Interviewer: The target is a putative homing endonuclease from Candidatus Woesebacteria bacterium RBG_13_36_22: MKIDRAKVYDKYGGHCAYCGVIITIKQMQVDHLWPLCLSYRLPEVNLNRSENLMPSCRKCNNHKHRMQLEMWRSELALQVTRLRKNTQFDRALRFGQVKITECRIVFYFESVIGV

The starting antibody Fv is: VH: QVQLTESGPGLVAPSQSLSITCTVSGFSVTYATIHWVRQPPGKGLEWLVVIFGDILELYNSALKSRLSISKDNSKSQVFLKMNSLQTDDTAMYYCAREGEDDYWGQGTTLTVSS VL: DIELTQSPATLSVTPGDSVSLSCRASQSVRSYLHWYQQKSHESPRLLIKYTSNLESGIPSRFSGSGSGTDFTLSINSVETEDFGMYFCQQDYDLRATFGGGTKLEIK

Co-folded model of the target and the binder:
């Protein structure tokens, strides 16, 4: 199956579907929102359809890897909790050098109006 | 804030069809993942179907021939339809949203009885 | 299809006891295993997602462990509000499969 990179790039106006950073088409990675490895368990589902193909920056693509979206959201939501176990980070918090902002993990494609 | 509310007919005769509506607020159904799950009286949870945004729908294999799911994004509604009802379809029917927070409706009871 | 087998079916304990509930999958679900609590006449409540990730607002006496096919929900020092049904659920194949449940009841 042939992926139309220009079509994927245009889905979110040249933004990474996940973090929203502006990327060039050369920098873009095409990510399967639901990983292609699920094809073995879902033989009647075409996971290469355009709705499942997302423009991604390299950093987001690398971190998500083959995780399903909600597992990845859960991992992202735990990042600060894990950082607090690091002694240096915890000290920076205690001395007021860092502030933690509590927020929900919302991907760029979920916040775009009109889709 | 986030709410899901099931509404349905309550009592249905055997061989008839069921249509249950999940009305949501506090989020957009366009990208949401919504499940239907049922629970017969005194029994466990049985998953029926999921709709993943506008992308795909997956059905419980044993019930696939009798089930359909659809939605209306502008009305914030998700619809479950089940045909050829029998008495063992009597259950509490829940809709639930998958996400960072997990939300379930209160459920709506369906009784299939002559 | 993936099947989940929960054991034991019933656990009778005194408040303050520590308990472990088992869930076994018929094939690997990696870490895509979640735990729900359900009290009488209530909707299920998510406790733990992805094997060990405690849901917001859930007490720290709950913990989850395991991988692949064998999973455990642990409750340290059971409190009176913890009695009820516990279900495991997997969604590795995008189909949400539930186990048959474990009833946690007062001795």
């Amino acid at each position: 199956m042939k992926i139309d990179r220009a079509k994927v790039y245009d889905k979110y106006g040249g933004h990474c579907a996940y973090c929203g950073v502006i990327i060039t088409i050369k920098q873009m990675q095409v990510d399967h929102l639901w990983p292609l490895c699920l094809s073995y368990r879902l033989p009647e589902v075409n996971l290469n359809r355009s709705e499942n193909l997302m423009p991604s920056c390299r950093k987001c693509n690398n971190h998500k890897h083959r995780m399903q979206l909600e597992m990845w959201r859960s991992e992202l939501a735990l990042q600060v909790t894990r950082l607090r176990k690091n002694t240096q980070f915890d000290r920076a918090l205690r001395f007021g050098q860092v502030k933690i902002t509590e927020c929900r993990i919302v991907f760029y494609f979920e916040s775009v109006i009109g889709v | 804030q986030v709410q899901l509310t099931e509404s349905g007919p309550g009592l249905v005769a055997p061989s008839q069809s069921l249509s249950i509506t999940c009305t949501v607020s506090g989020f957009s159904v366009t990208y949401a993942t919504i499940h239907w799950v049922r629970q017969p009286p005194g029994k466990g949870l049985e998953w029926l179907v999921v709709i993943f945004g506008d992308i795909l729908e997956l059905y419980n294999s044993a019930l696939k021939s009798r089930l359909s799911i659809s939605k209306d994004n502008s009305k914030s509604q998700v619809f479950l339809k089940m045909n050829s009802l029998q008495t063992d379809d009597t259950a509490m029917y829940y809709c639930a949203r998958e996400g960072e927070d997990d939300y379930w409706g209160q459920g709506t009871t369906l009784t299939v009885s002559s | 299809d993936i099947e989940l087998t929960q054991s034991p079916a019933t656990l009778s304990v005194t408040p303050g006891d520590s308990v472990s509930l088992s869930c076994r999958a018929s094939q690997s679900v990696r870490s895509y295993l979640h735990w729900y609590q359900q009290k009488s006449h209530e909707s299920p409540r998510l406790l733990i997602k992805y094997t060990s990730n405690l849901e917001s607002g859930i007490p720290s006496r709950f913990s989850g462990s395991g991988s692949g096919t064998d999973f455990t929900l642990s409750i340290n020092s059971v409190e009176t509000e913890d009695f009820g049904m516990y279900f495991c659920q997997q969604d590795y194949d995008l189909r949400a499969t539930f186990g048959g449940g474990t009833k946690l009841e007062i001795k």

Designer: All structures and binding effects here are computed, judged from a model's view of the interface rather than measured.

Interviewer: Numbering each chain sequentially, with H: for heavy, L: for light and target residues unprefixed, what do H:F52Y and L:Y32H do?

Designer: Predicted affinity is lower. In CDR-H2, H:Y52 still rests against W34. In CDR-L1, L:H32 keeps touching Q68 and M71 but loses tyrosine's hydrogen bond to the Q68 backbone. The L:Q27 bond to R41 also goes. Either mutation could be responsible.

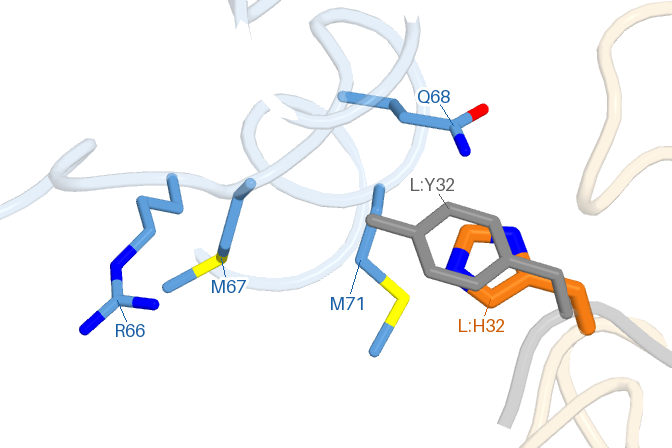
L:Y32H beside Q68 and M71, with the old side chain gray, the new orange and target residues blue. Here and below, any dashes link polar atoms that lie close in one sampled model; some don't hold up in repeat predictions, and the text doesn't count them.

Interviewer: And L:Y32K alone?

Designer: It is predicted to bind much more weakly. No reliable pose emerges, but a flexible, charged lysine probably cannot replace the ring against Q68 and M71.

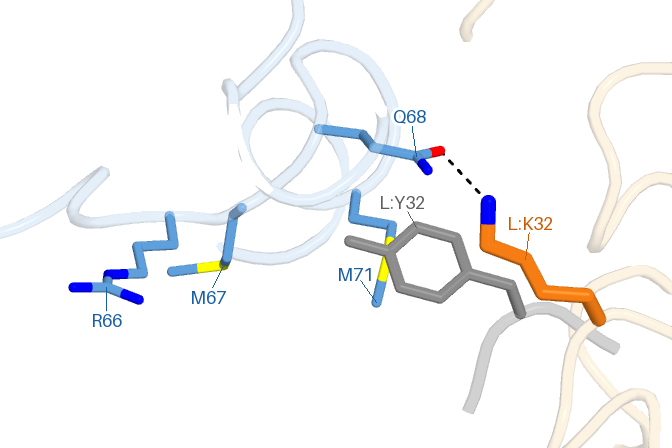
L:Y32K near R66, Q68 and M71.

Interviewer: What about L:Y32H with L:Y92H?

Designer: Predicted affinity falls. In CDR-L3, L:H92 keeps its backbone bond to Q68 and adds packing and a hydrogen bond with R41. That apparently cannot offset again losing the bonds from L:Y32 and L:Q27.

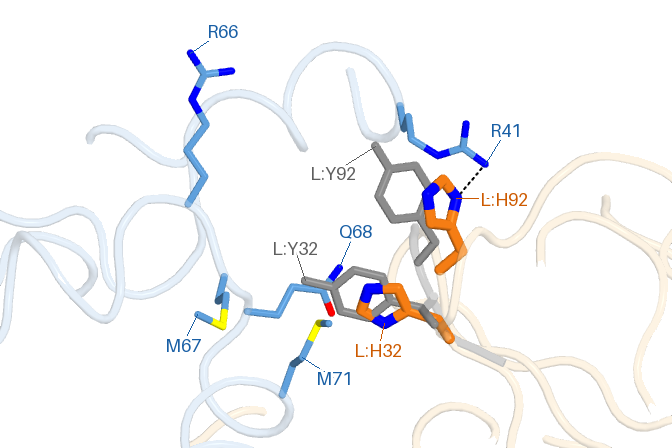
L:Y32H and L:Y92H with R41, Q68 and M71.

Interviewer: How do H:I55M, H:L56R, H:G99F and L:Y50N fare together?

Designer: Predicted affinity is far lower, with no dependable pose. Originally, H:I55 touches W34 and E51, H:L56 touches V45, and H:G99 in CDR-H3 grazes E70. L:Y50 in CDR-L2 lies across E70, M71 and S74, hydrogen-bonding to the M71 backbone. No single culprit can be identified.

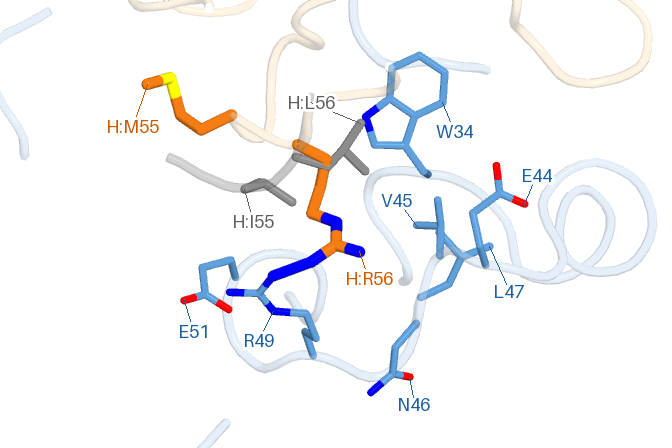
H:I55M and H:L56R near W34, V45 and E51.

Interviewer: And L:S31Y with L:Y50T?

Designer: Much weaker binding is predicted, and the placement is uncertain. L:S31 originally only brushes M71. Tyrosine might crowd that spot, or threonine might be too short to replace the L:Y50 ring.

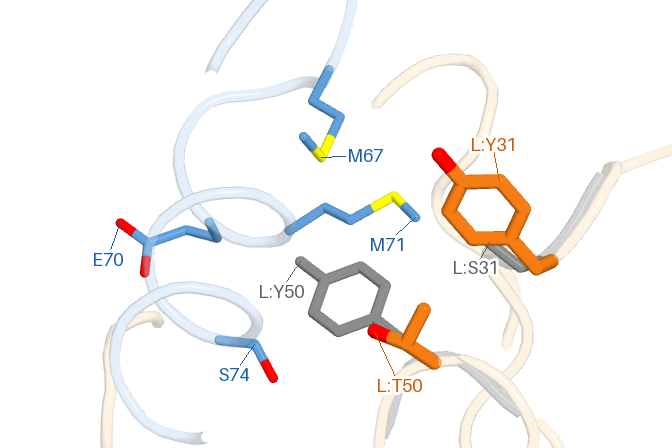
L:Y50T and L:S31Y overlaid on the earlier pose, near E70, M71 and S74.

Interviewer: What does L:Y32R do?

Designer: Predicted affinity drops sharply, leaving no trustworthy pose. As with lysine, a long cation seems a poor substitute for tyrosine against Q68 and M71.

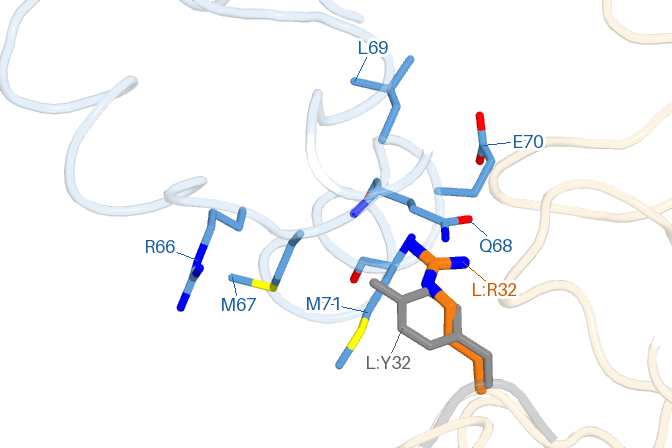
L:Y32R overlaid on the earlier pose, near R66, Q68 and M71.

Interviewer: What about H:Y31F, H:F52M, L:Y32L and L:Y92E?

Designer: Predicted affinity is about unchanged, so the start remains the working design. In CDR-H1, H:F31 keeps F109 and trades V115 for E110, while H:M52 still meets W34. L:L32 retains the packing without the hydrogen bond, and L:E92 adds a salt bridge to R41. Gains and losses may cancel.

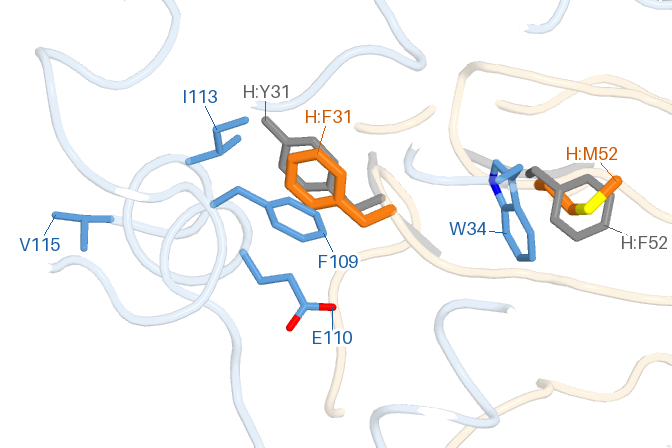
H:Y31F and H:F52M with W34, F109 and E110.

Interviewer: And H:Y31F, H:L58F, H:G99T and L:Y50L?

Designer: This mutant is predicted to bind far more weakly and cannot be placed reliably. Losing the L:Y50 ring is one possible cause, and enlarging H:L58 against L42 is another.

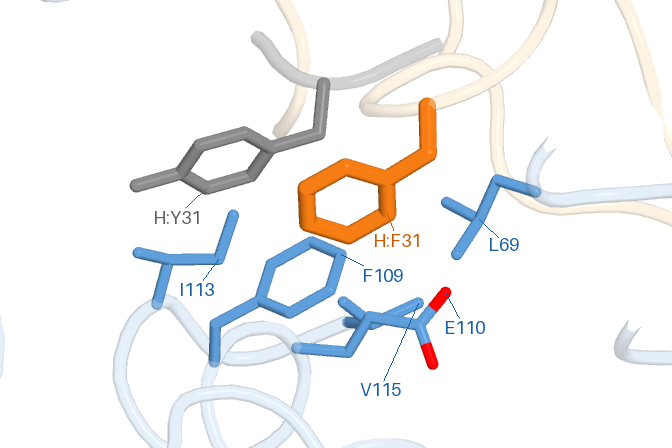
H:Y31F near F109, E110 and V115.

Interviewer: How about L:Y92R?

Designer: Predicted affinity is much lower, without a credible pose. L:Y92 binds Q68 through its backbone, which arginine could also do, so repulsion from nearby R41 is a plausible explanation.

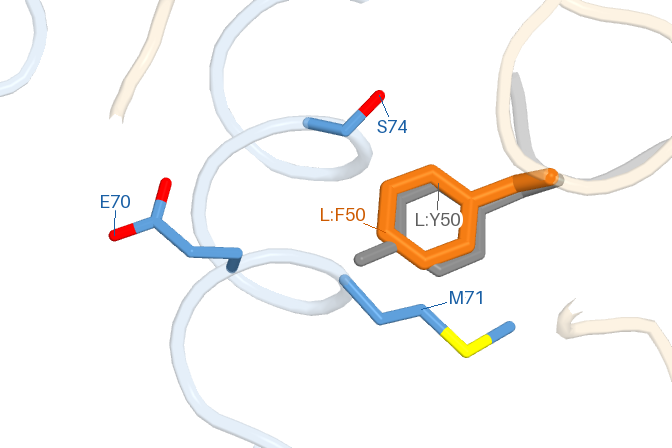
L:Y50F beside E70, M71 and S74.

Interviewer: And L:Y50F with H:I55P, H:G99Y and L:R95Q?

Designer: Predicted affinity stays level, and the mutations are not kept. L:F50 preserves the packing on E70, M71 and S74 without the hydrogen bond, suggesting that the ring matters more than the hydroxyl. H:P55 gives up isoleucine's packing and backbone bond to R49, while H:Y99 gains R73 and may compensate. L:Q95, like the arginine it replaces, hardly reaches the target.

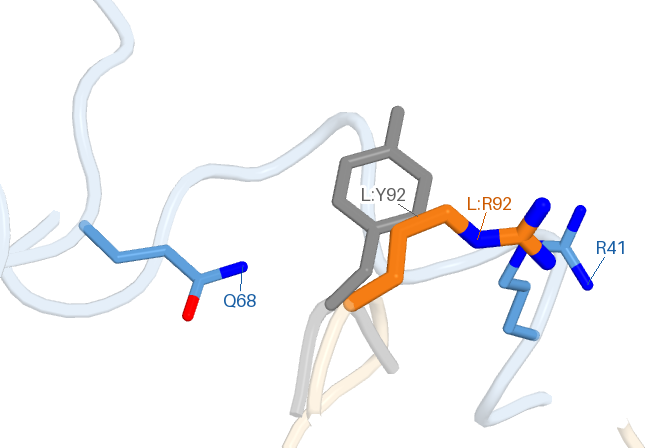
For comparison, L:Y92R overlaid on the earlier pose, near R41 and Q68.

Interviewer: What happens with H:I55Y and L:Y50L?

Designer: Binding is predicted to be far weaker, and the new contacts are unclear. Tyrosine may crowd W34 and E51, or leucine may fail to cover the surface under L:Y50.

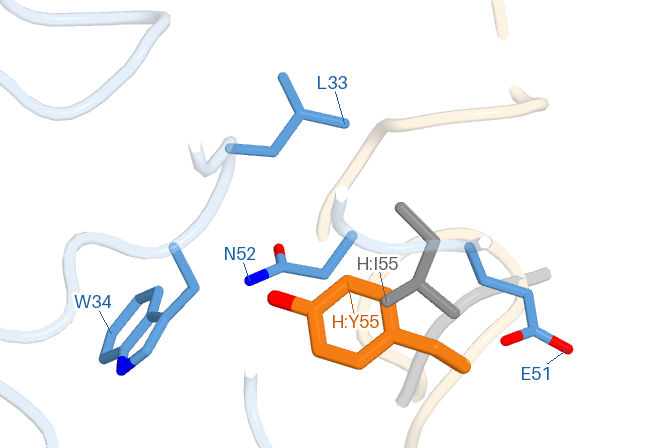
H:I55Y near L33, W34 and E51.

Interviewer: And H:G99A?

Designer: Predicted affinity is lower. Alanine, like glycine, only grazes E70, but its neighbours lose contacts: H:E98 with E70, H:E100 with the I105 backbone, and H:D101 with R104. The added methyl may reshape CDR-H3, outweighing new light-chain contacts with Q68.

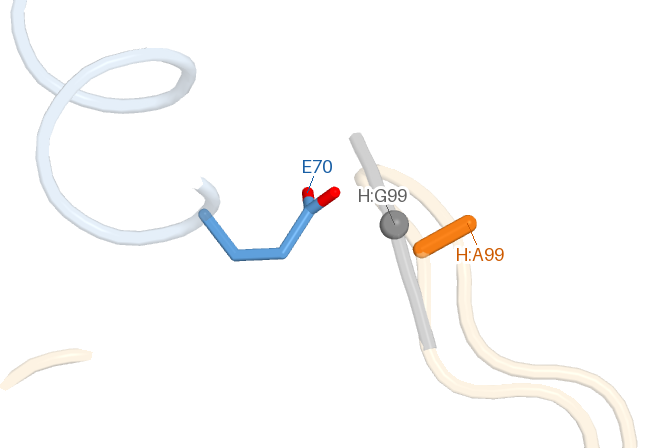
H:G99A beside E70.

Interviewer: What about H:T30S with H:F52L?

Designer: There is little change in predicted affinity, so neither is kept. Threonine and serine both lack a lasting target contact, and leucine meets W34 as phenylalanine does, suggesting that this contact needs no aromatic ring.

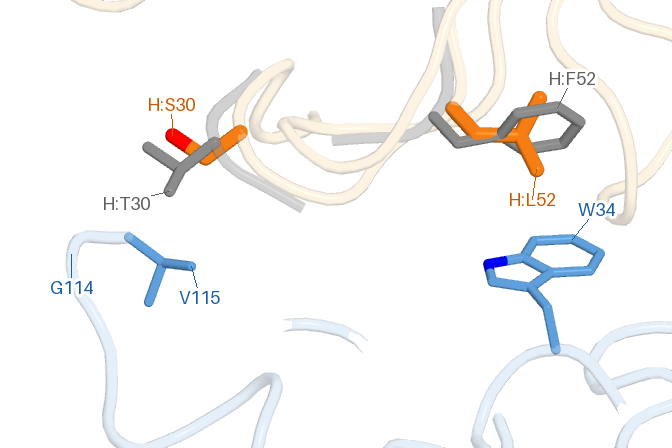
H:F52L and H:T30S with W34, G114 and V115.

Interviewer: And H:F52H?

Designer: It is predicted to bind more tightly and becomes the working design. Histidine still lies against W34, while H:Y31 gains E110 and the L:S28 backbone bonds to R41. That bond also appears in mutants with unchanged predicted affinity, so the contacts do not clearly explain the gain.

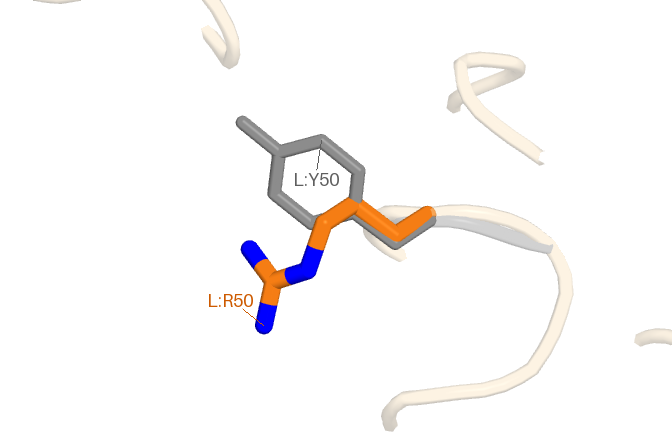
For comparison with the next mutant, L:Y50R, with the old binder overlaid on the new pose and no target residue close enough to draw.

Interviewer: Against the starting design, how do H:L56I, H:G99F, H:D101A and L:Y50R compare?

Designer: Predicted affinity is lower, and the pose shifts. L:R50 loses tyrosine's contacts, and H:A101 loses the R104 salt bridge. H:I56 moves from V45 to L42 and H:F99 reaches W34, apparently without making up the difference.

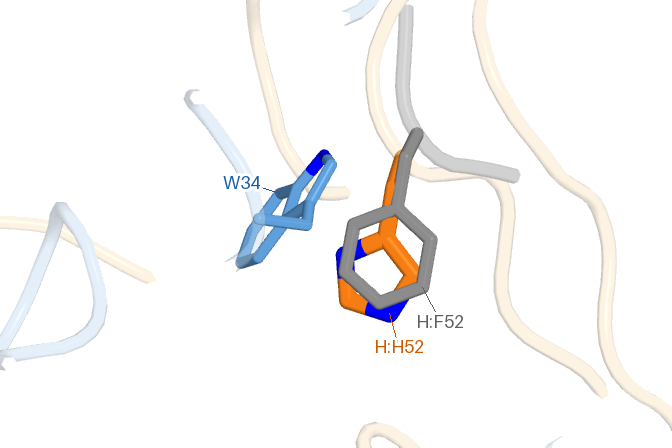
For comparison, H:F52H beside W34.

Interviewer: What do H:G53L and H:D54F do on top of H:F52H?

Designer: Predicted affinity is higher, and both join the working design. Glycine makes no consistent contact and aspartate only skims R49. Now both replacements meet L33 and F109, with H:F54 also touching E51. Covering this hydrophobic patch probably outweighs the packing lost by H:Y31 and H:I55, though neither mutation can be credited alone.

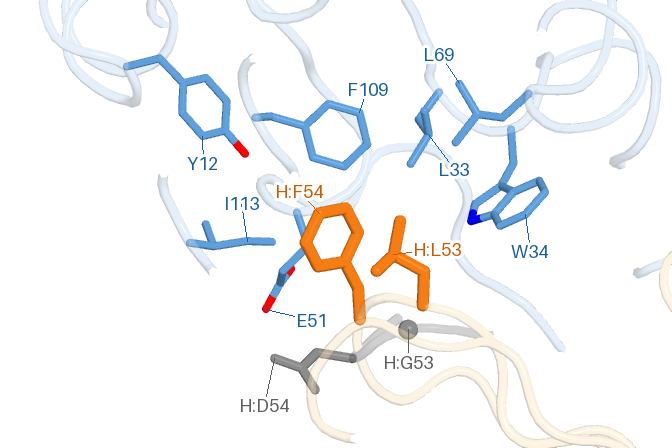
H:D54F and H:G53L near L33, W34, E51 and F109.

Interviewer: And H:S28T, H:Y31I, H:L53I and L:Q27Y?

Designer: Tighter binding is predicted, so all four are kept. H:T28, unlike serine, touches G114 and hydrogen-bonds to its backbone. H:I31 keeps I113 and adds E110 and G114, while H:I53 keeps F109 and swaps L33 for W34. L:Y27 lies against R41, which glutamine only brushes. The broader packing presumably outweighs H:E100 losing R73 and I105.

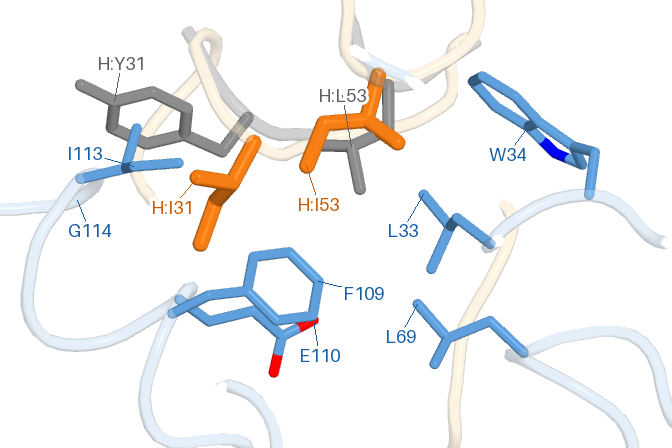
H:L53I and H:Y31I with W34, F109, I113 and G114.

Interviewer: Which design is best overall?

Designer: It carries H:S28T, H:Y31I, H:F52H, H:G53I, H:D54F and L:Q27Y, with a confidently modelled interface and far higher predicted affinity than the start: VH: QVQLTESGPGLVAPSQSLSITCTVSGFTVTIATIHWVRQPPGKGLEWLVVIHIFILELYNSALKSRLSISKDNSKSQVFLKMNSLQTDDTAMYYCAREGEDDYWGQGTTLTVSS VL: DIELTQSPATLSVTPGDSVSLSCRASYSVRSYLHWYQQKSHESPRLLIKYTSNLESGIPSRFSGSGSGTDFTLSINSVETEDFGMYFCQQDYDLRATFGGGTKLEIK

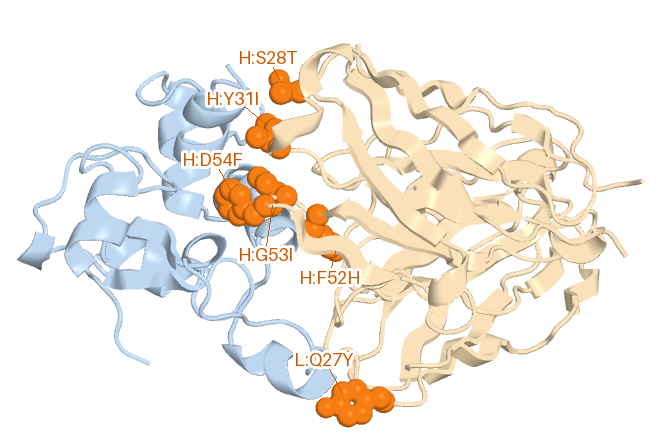
The final complex, with the target pale blue, the binder pale orange and changed side chains as orange spheres.

Interviewer: What does this target want from a binder?

Designer: The predictions favor hydrophobic side chains at H:53 and H:54 over L33, W34 and F109, with histidine at H:52. H:T28 and H:I31 extend coverage toward I113 and G114, while leucines at H:56, H:58 and L:94 cover W34, L38, L42 and V45. They also favor keeping L:Y32 against Q68 and M71, an aromatic ring at L:50, and L:Y27 beside R41. An acidic CDR-H3 suits R104, which pairs with H:E100 in the final design.

They disfavor positive charge at L:32 or L:92, and alanine at H:99. Every mutant without a ring at L:50 also has lower predicted affinity, although each carries other mutations.